Q: The target is a bacterial protein containing a LAGLIDADG homing endonuclease domain: MTVLKKGKFKKRARRRPSVPGKEVNMLHPEYITGFCDGEASFSVTLSPRKKLWEVRPSFSVSQNKTSKGVLFQVKDFFGCGYIRPSLKDNTYKYEVRSLKDLTLKIVPHFEKYPLKTEKRKNFEGLRDIVNIMHRSEHLNPKGLKEIFRLMEKINPGSKKIYDRKRLRELMNV

The starting binder is a nanobody, numbered sequentially along its chain: DVQLQASGGGSVQAGGSLRLSCVASQNIFSLNTMGWYRQVPGSQRERVALIGDRVTYYAGSVEGRFTISRDNAKNSIYLQMNNLKPEDSAVYYCRASLRVYYWGQGTQVTVSS

Modelled complex:
């Protein structure tokens, strides 16, 4: 068991409080998926840069100030990402933006423990984009065009926001 | 594995202060989160304060009175406990996260009326 082992009411009693030790007491993988079905966001945005577009995939969970403790448990479970305040809505946000962490930690989790709501399609879009980026195929026009197509799974209507200006720039790469 | 050594507990009158220390056996930059938990006999261990990279968490019962901090050079975290109350009496445990949780030995805090 490399993740949290299921505990019974007596699991705490197996390790005396005064004895140093190692304890697998992280959230269960199925609990993480269920929590994320309700609370997570899977997003991809494009940011213009001097000579290219930067593709920015993100997995995040937001909680209000009084509930931010669970964000530390989610972060501990994945072993990556950051928690930061969002001043505009008085919330805290756990976020993973690293391609390495998305590829190695986020995507494999939700493939093994699938989401059960419409959010599954959002995840699948993110996963496919992350896989394109992992293969470095987003650095050419064909791969970037495929990413545009996939963004509709994540953000319906996203093509409207990027169509006028950004498609012209993509054809120049 | 991570080894954690907690210290700084003791007896104090209500309204007093104590500072707990926890030293880790490795660079705390490599750990995911660290924090303090406490337990009274017969109860579950409860979360008191957590420190991540840039954000802290406090249980409602201690917010404003307790401050968690870290010193990366000394591989340590601290819990400054001010305006202590009898209900703060407990065994305090340091915890670190690196793929699993690692616990230190407890340090007793006793607050007299």
């Amino acid at each position: 068991m490399t993740v949290l082992k299921k505990g019974k009411f007596k699991k705490r009693a197996r390790r005396r409080p005064s004895v140093p030790g190692k304890e697998v007491n992280m959230l269960h993988p199925e609990y993480i998926t269920g929590f994320c079905d309700g609370e997570a966001s899977f997003s991809v945005t494009l940011s213009p840069r001097k000579k290219l577009w930067e593709v920015r995939p993100s997995f995040s969970v937001s909680q209000n100030k009084t509930s931010k403790g669970v964000l530390f448990q989610v972060k501990d479970f994945f072993g990556c990402g950051y928690i930061r305040p969002s001043l505009k809505d008085n919330t805290y946000k756990y976020e993973v933006r690293s391609l390495k962490d998305l590829t190695l930690k986020i995507v494999p989790h939700f493939e093994k423990y699938p989401l059960k709501t419409e959010k599954r399609k959002n995840f699948e879009g993110l996963r496919d984009i992350v896989n394109i980026m992992h293969r470095s195929e987003h650095l050419n026009p064909k791969g970037l065009k495929e990413i545009f197509r996939l963004m509709e799974k994540i953000n319906p209507g996203s093509k409207k926001i990027y169509d006028r200006k950004r498609l012209r720039e993509l054809m120049n790469v | 594995d991570v080894q954690l050594q907690a210290s700084g507990g003791g007896s104090v009158q209500a309204g007093g202060s104590l500072r707990l220390s926890c030293v880790a056996s490795q660079n705390i930059f490599s750990l995911n989160t660290m924090g303090w938990y406490r337990q009274v006999p017969g109860s579950q261990r409860e979360r008191v304060a957590l420190i991540g990279d840039r954000v802290t968490y406090y249980a409602g019962s201690v917010e404003g009175r307790f401050t968690i901090s870290r010193d990366n050079a000394k591989n340590s975290i601290y819990l400054q406990m001010n305006n202590l109350k009898p209900e703060d009496s407990a065994v305090y445990y340091c915890r670190a996260s690196l793929r699993v949780y690692y616990w230190g030995q407890g340090t007793q805090v006793t607050v007299s009326s």

Where do they meet?

A: The site includes a target helix carrying K68, G69, F72, K75 and D76, strand residues around I83, and a loop from P17 to M26. The nanobody's CDR1 and CDR2 mainly face the helix, CDR3 spans helix and loop, and the framework adds contacts. All structures and outcomes here are computed, not measured. Each step is compared with the template, the best design so far.

Q: Is the R99F variant predicted to bind more strongly?

A: No, it appears to bind more weakly. R99 in CDR3 only grazes the target's M26, and with phenylalanine the complex cannot be modelled reliably. So marginal a contact does not explain the drop, and the template stays.

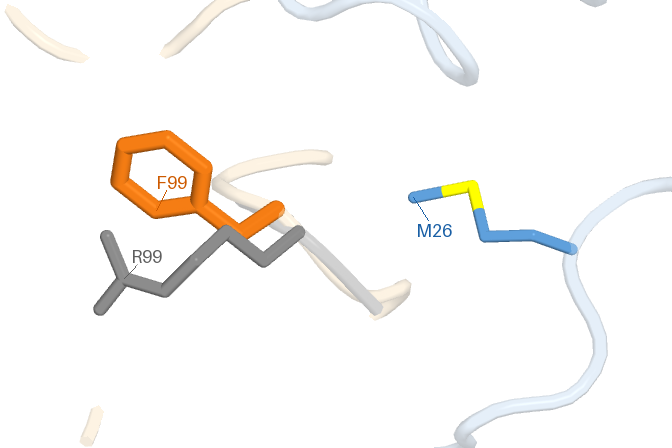
R99F beside the target's M26, with the old side chain gray, the new one orange and target residues blue. Throughout, dashed lines are the polar contacts of just the one model drawn; some don't hold up in repeat predictions, and the text doesn't count them.

Q: What is the predicted consequence of T33A/Y57N?

A: Probably much weaker engagement, with no dependable pose. In CDR1, T33 touches the target's F72 and hydrogen bonds to its D76. In CDR2, Y57 covers the target's K68, G69 and F72. The pair removes a hydroxyl and an aromatic ring from the helix contact, and either loss could be responsible.

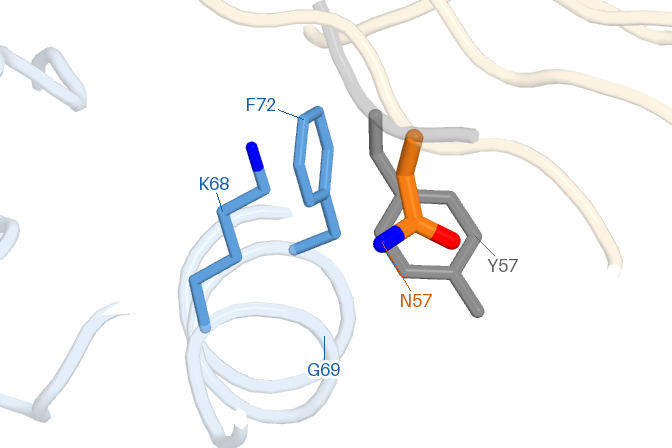
Y57N with the target's K68, G69 and F72.

Q: What's the verdict on N32G?

A: Unfavourable, with far weaker predicted binding. N32 in CDR1 rests against the target's K75 and hydrogen bonds to both K75 and D76. Glycine loses the amide and loosens the backbone, which may be why the binder finds no settled position.

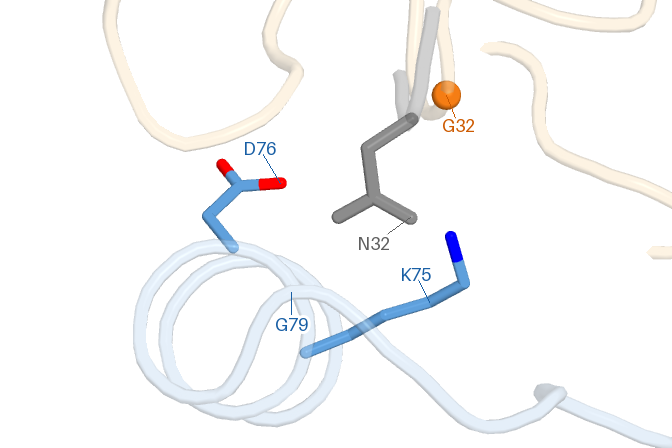
N32G with the target's K75, D76 and G79.

Q: Does V100R retain less predicted affinity than the template?

A: No, about the same, so it is not adopted. V100 in CDR3 lies against the target's K22 and V24, whereas arginine contacts E23 in a shifted pose. The binder's L31 gains contacts with the target's K75 and Y82, but its D1 loses a salt bridge to K22 and its N32 loses hydrogen bonds to K75. These changes may cancel.

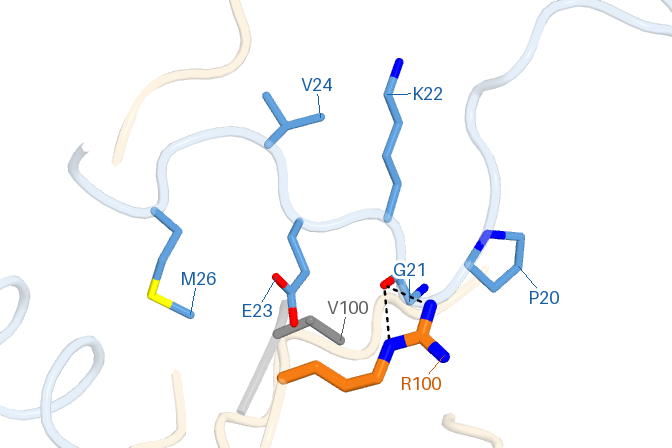
V100R with the target's P20 to V24 and M26.

Q: Is T56L expected to bind more strongly?

A: No, it appears to bind far more weakly, and its placement is uncertain. T56 in CDR2 hydrogen bonds to the target's K68 through its backbone. Leucine has the same backbone atoms, so the contact alone does not explain this. Threonine may help hold the local shape.

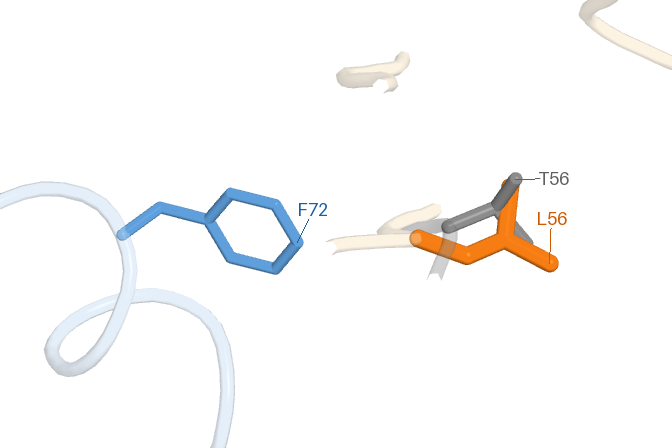
T56L laid onto the template's pose, near the target's F72.

Q: What should T33S do to target engagement?

A: Probably strengthen it, and this becomes the template. Serine keeps threonine's hydrogen bond to the target's D76 but gives up the packing against F72 and D76. The binder's N32 now reaches the target's G79, while its D1 loses the salt bridge to K22. Shedding a methyl may let CDR1 settle more comfortably.

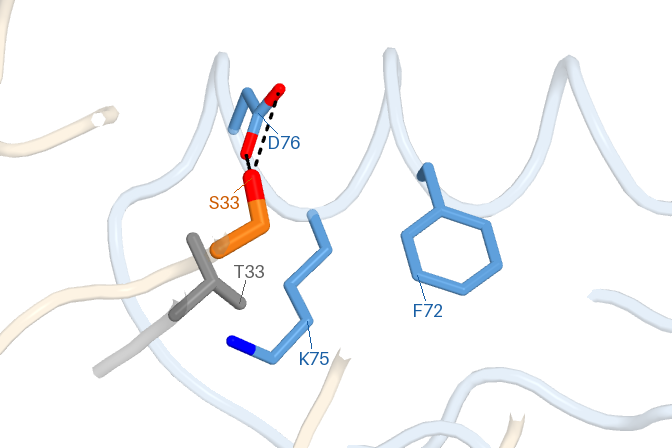
T33S with the target's F72, K75 and D76.

Q: And the verdict on L50F?

A: Strongly unfavourable in the prediction, with no trustworthy complex. L50 in CDR2 sits against the target's F72. Phenylalanine is also hydrophobic, but its larger, rigid ring probably does not fit the space that leucine fills.

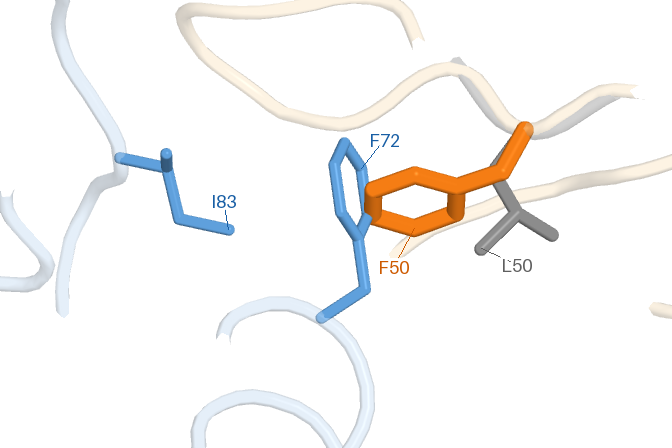
L50F laid onto the template's pose, with the target's F72 and I83.

Q: Does I51F hold less predicted affinity than the template?

A: Yes, it holds less. Either side chain at this CDR2 position only brushes the target's F72. The losses are elsewhere: the binder's T56 no longer hydrogen bonds to the target's K68, and its S97 stops packing against D76. The extra bulk may act indirectly, by disturbing the nanobody's surface.

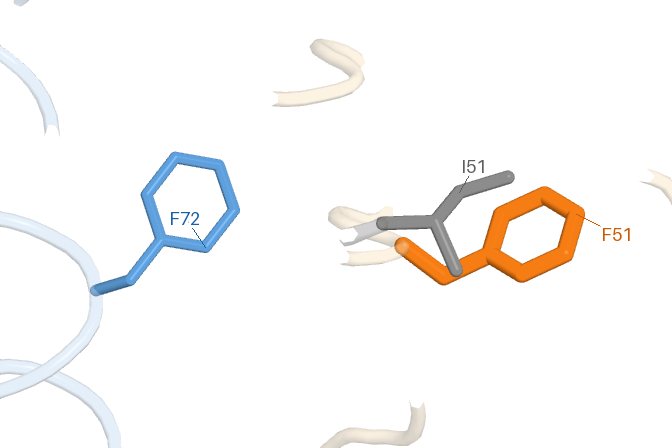
I51F near the target's F72.

Q: Is G52A predicted to bind more strongly?

A: Yes, it appears to, and it joins T33S in the template. G52 in CDR2 hardly reaches the target's F72, while alanine nestles against both F72 and K75. The pose shifts: the binder's D53 gains a hydrogen bond to the target's I83 backbone, and its R47 leaves G69. The methyl plausibly fills a small gap and steadies the loop.

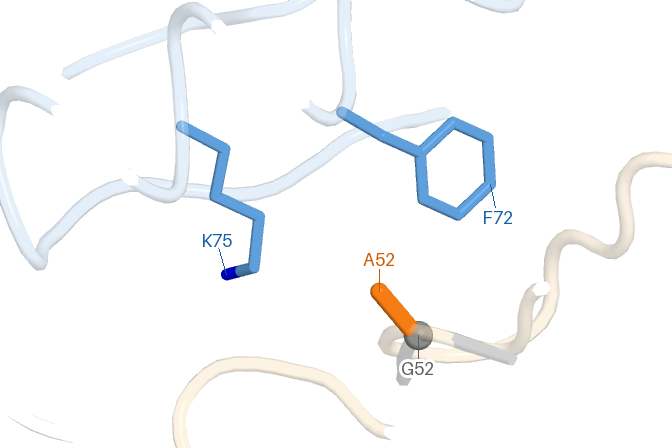
G52A with the target's F72 and K75.

Q: What consequence is predicted for Y102D?

A: Probably much weaker engagement. Y102 in CDR3 lies against the target's K22, and aspartate yields no reliable pose. An acid beside a lysine sounds attractive, but the broad ring may serve this spot better than a short, charged side chain.

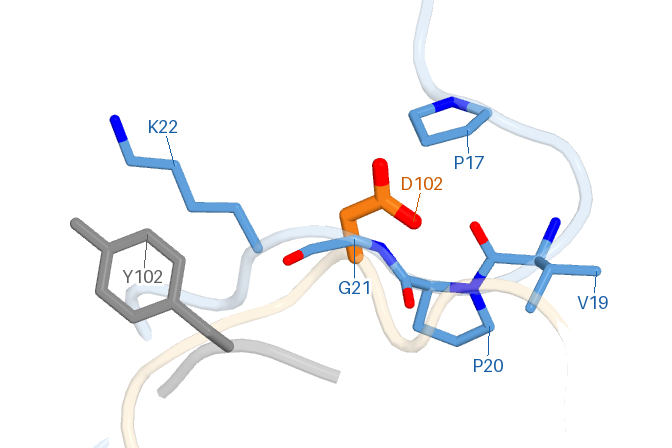
Y102D laid onto the template's pose, with the target's P17 and V19 to K22.

Q: What's the verdict on D53S?

A: Unfavourable, with a large predicted loss and an unresolved pose. D53 in CDR2 forms a salt bridge with the target's K75, touches Y82 and hydrogen bonds to the I83 backbone. Serine is shorter and uncharged, so it probably cannot link helix and strand in this way.

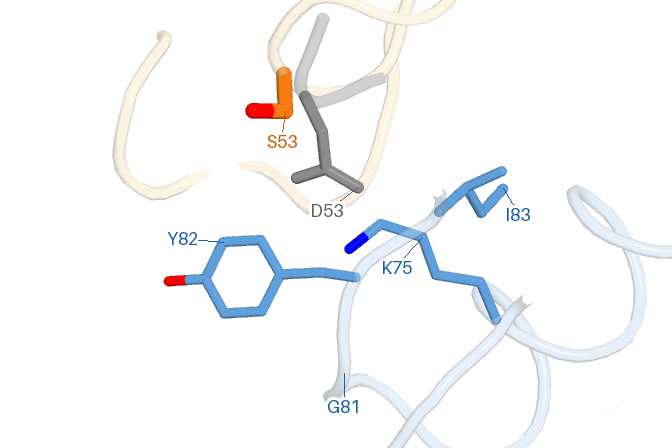
D53S laid onto the template's pose, with the target's K75, G81, Y82 and I83.

Q: Does S33Q retain less predicted affinity than the template?

A: Yes, less, although it makes more contacts. Glutamine keeps serine's hydrogen bond to the target's D76, adds one to the F72 backbone and presses against both residues. The binder's W103 also gains contact with the target's E23. Since serine outdoes threonine too, room here may be tight.

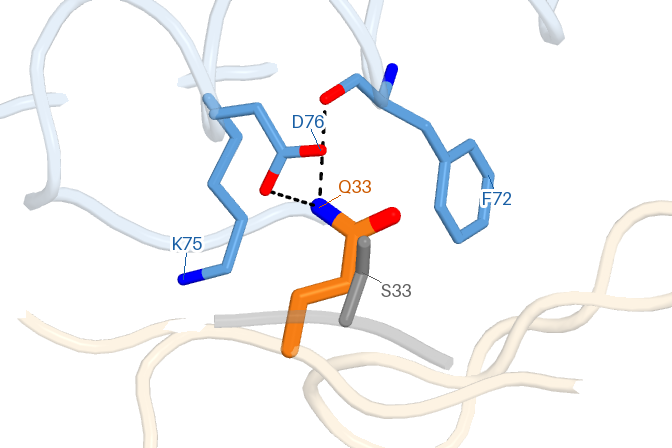
S33Q with the target's F72, K75 and D76.

Q: Is Y101F expected to bind more strongly?

A: No, it appears far weaker and cannot be placed with confidence. Y101 in CDR3 pairs its backbone with the target's E23, contacts N25, M26 and D76, and hydrogen bonds to D76. Phenylalanine lacks only the hydroxyl, which suggests that the bond to D76 is an anchor.

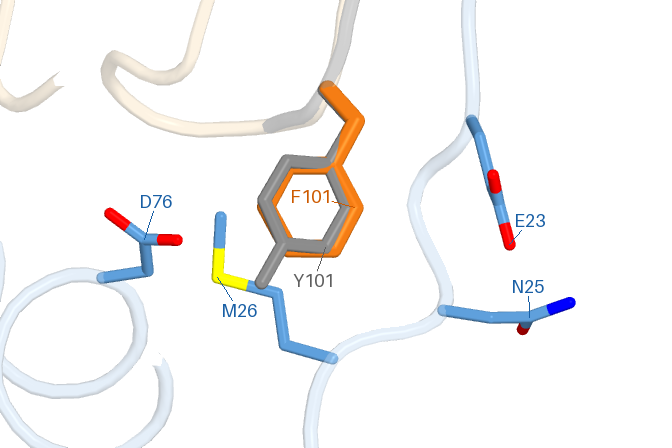
Y101F laid onto the template's pose, with the target's E23, N25, M26 and D76.

Q: What should F29S/R99G do to engagement?

A: Probably strengthen it, and both mutations enter the template. Position 29 in CDR1 makes no lasting target contact before or after, and glycine at 99, like arginine, only skims the target's M26. The pose shifts, bringing framework Y37 against the target's V24 and framework R47 into a salt bridge with its E23. The benefit looks indirect and cannot be assigned to either mutation alone.

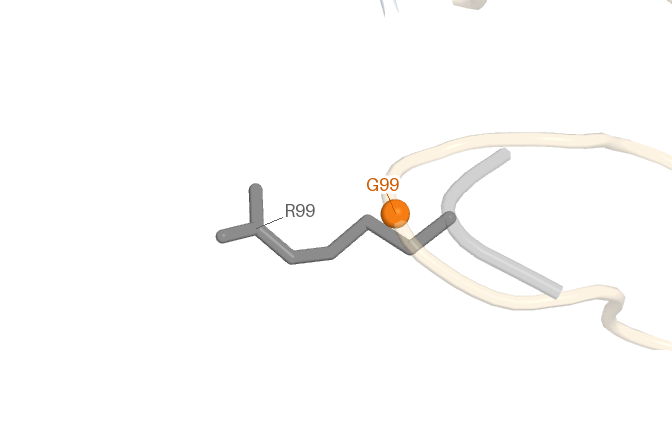
R99G, with no target residue close enough to be drawn.

Q: What's the verdict on D53N?

A: Unfavourable, with far weaker predicted binding. Asparagine still touches the target's Y82 but loses aspartate's salt bridge to K75 and hydrogen bond to I83. The pose shifts, and the binder's Y37 and R47 let go of the target's E23 and V24. New contacts from the binder's N32, R47 and V100 do not appear to compensate. Asparagine is nearly aspartate's size, so this result and D53S together point to the charge.

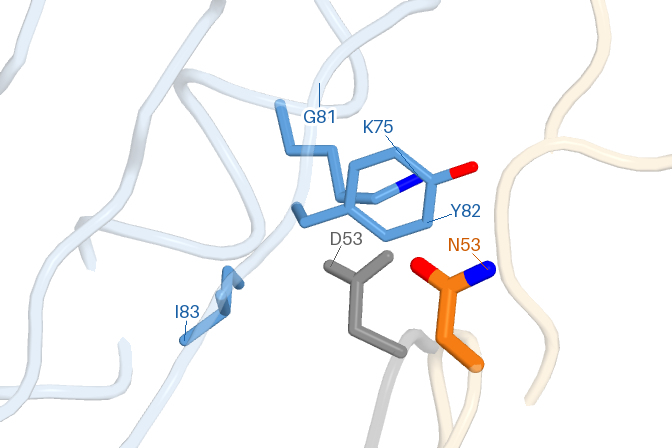
D53N with the target's K75, G81, Y82 and I83.

Q: Which design is best overall?

A: The one carrying F29S/T33S/G52A/R99G, predicted to bind far better than the start and with a confidently modelled interface: DVQLQASGGGSVQAGGSLRLSCVASQNISSLNSMGWYRQVPGSQRERVALIADRVTYYAGSVEGRFTISRDNAKNSIYLQMNNLKPEDSAVYYCRASLGVYYWGQGTQVTVSS

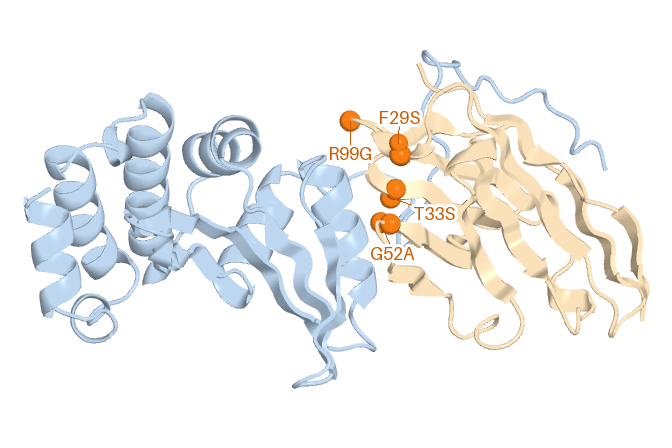
The final complex, with the target pale blue, the binder pale orange and the side chains that differ from the start as orange spheres.

Q: What does this target want from a binder?

A: The predictions favour a close fit around three of its helix residues. The target's D76 takes a ring of polar partners: the binder's N32, S33, S97 and Y101 hydrogen bond to it, and R95 forms a salt bridge. Its K75 is best met by aspartate at binder position 53, which also reaches the I83 backbone. Its F72 takes hydrophobic contact from the binder's L50, A52, V55 and Y57, with a lone methyl beating glycine at 52.

In the final model, the framework holds much of the target's loop. The binder's E46 and R47 pair with the target's K22 and E23, and its Y37 and W103 lie against V24, though none of these positions is tested by mutation.

The predictions disfavour phenylalanine at binder positions 50, 51 and 99, anything larger than serine among the residues tried at 33, leucine at 56 and aspartate at 102. Above all, they favour keeping the polar groups that face the target's K75 and D76: the amide at 32, the charge at 53 and the hydroxyl at 101.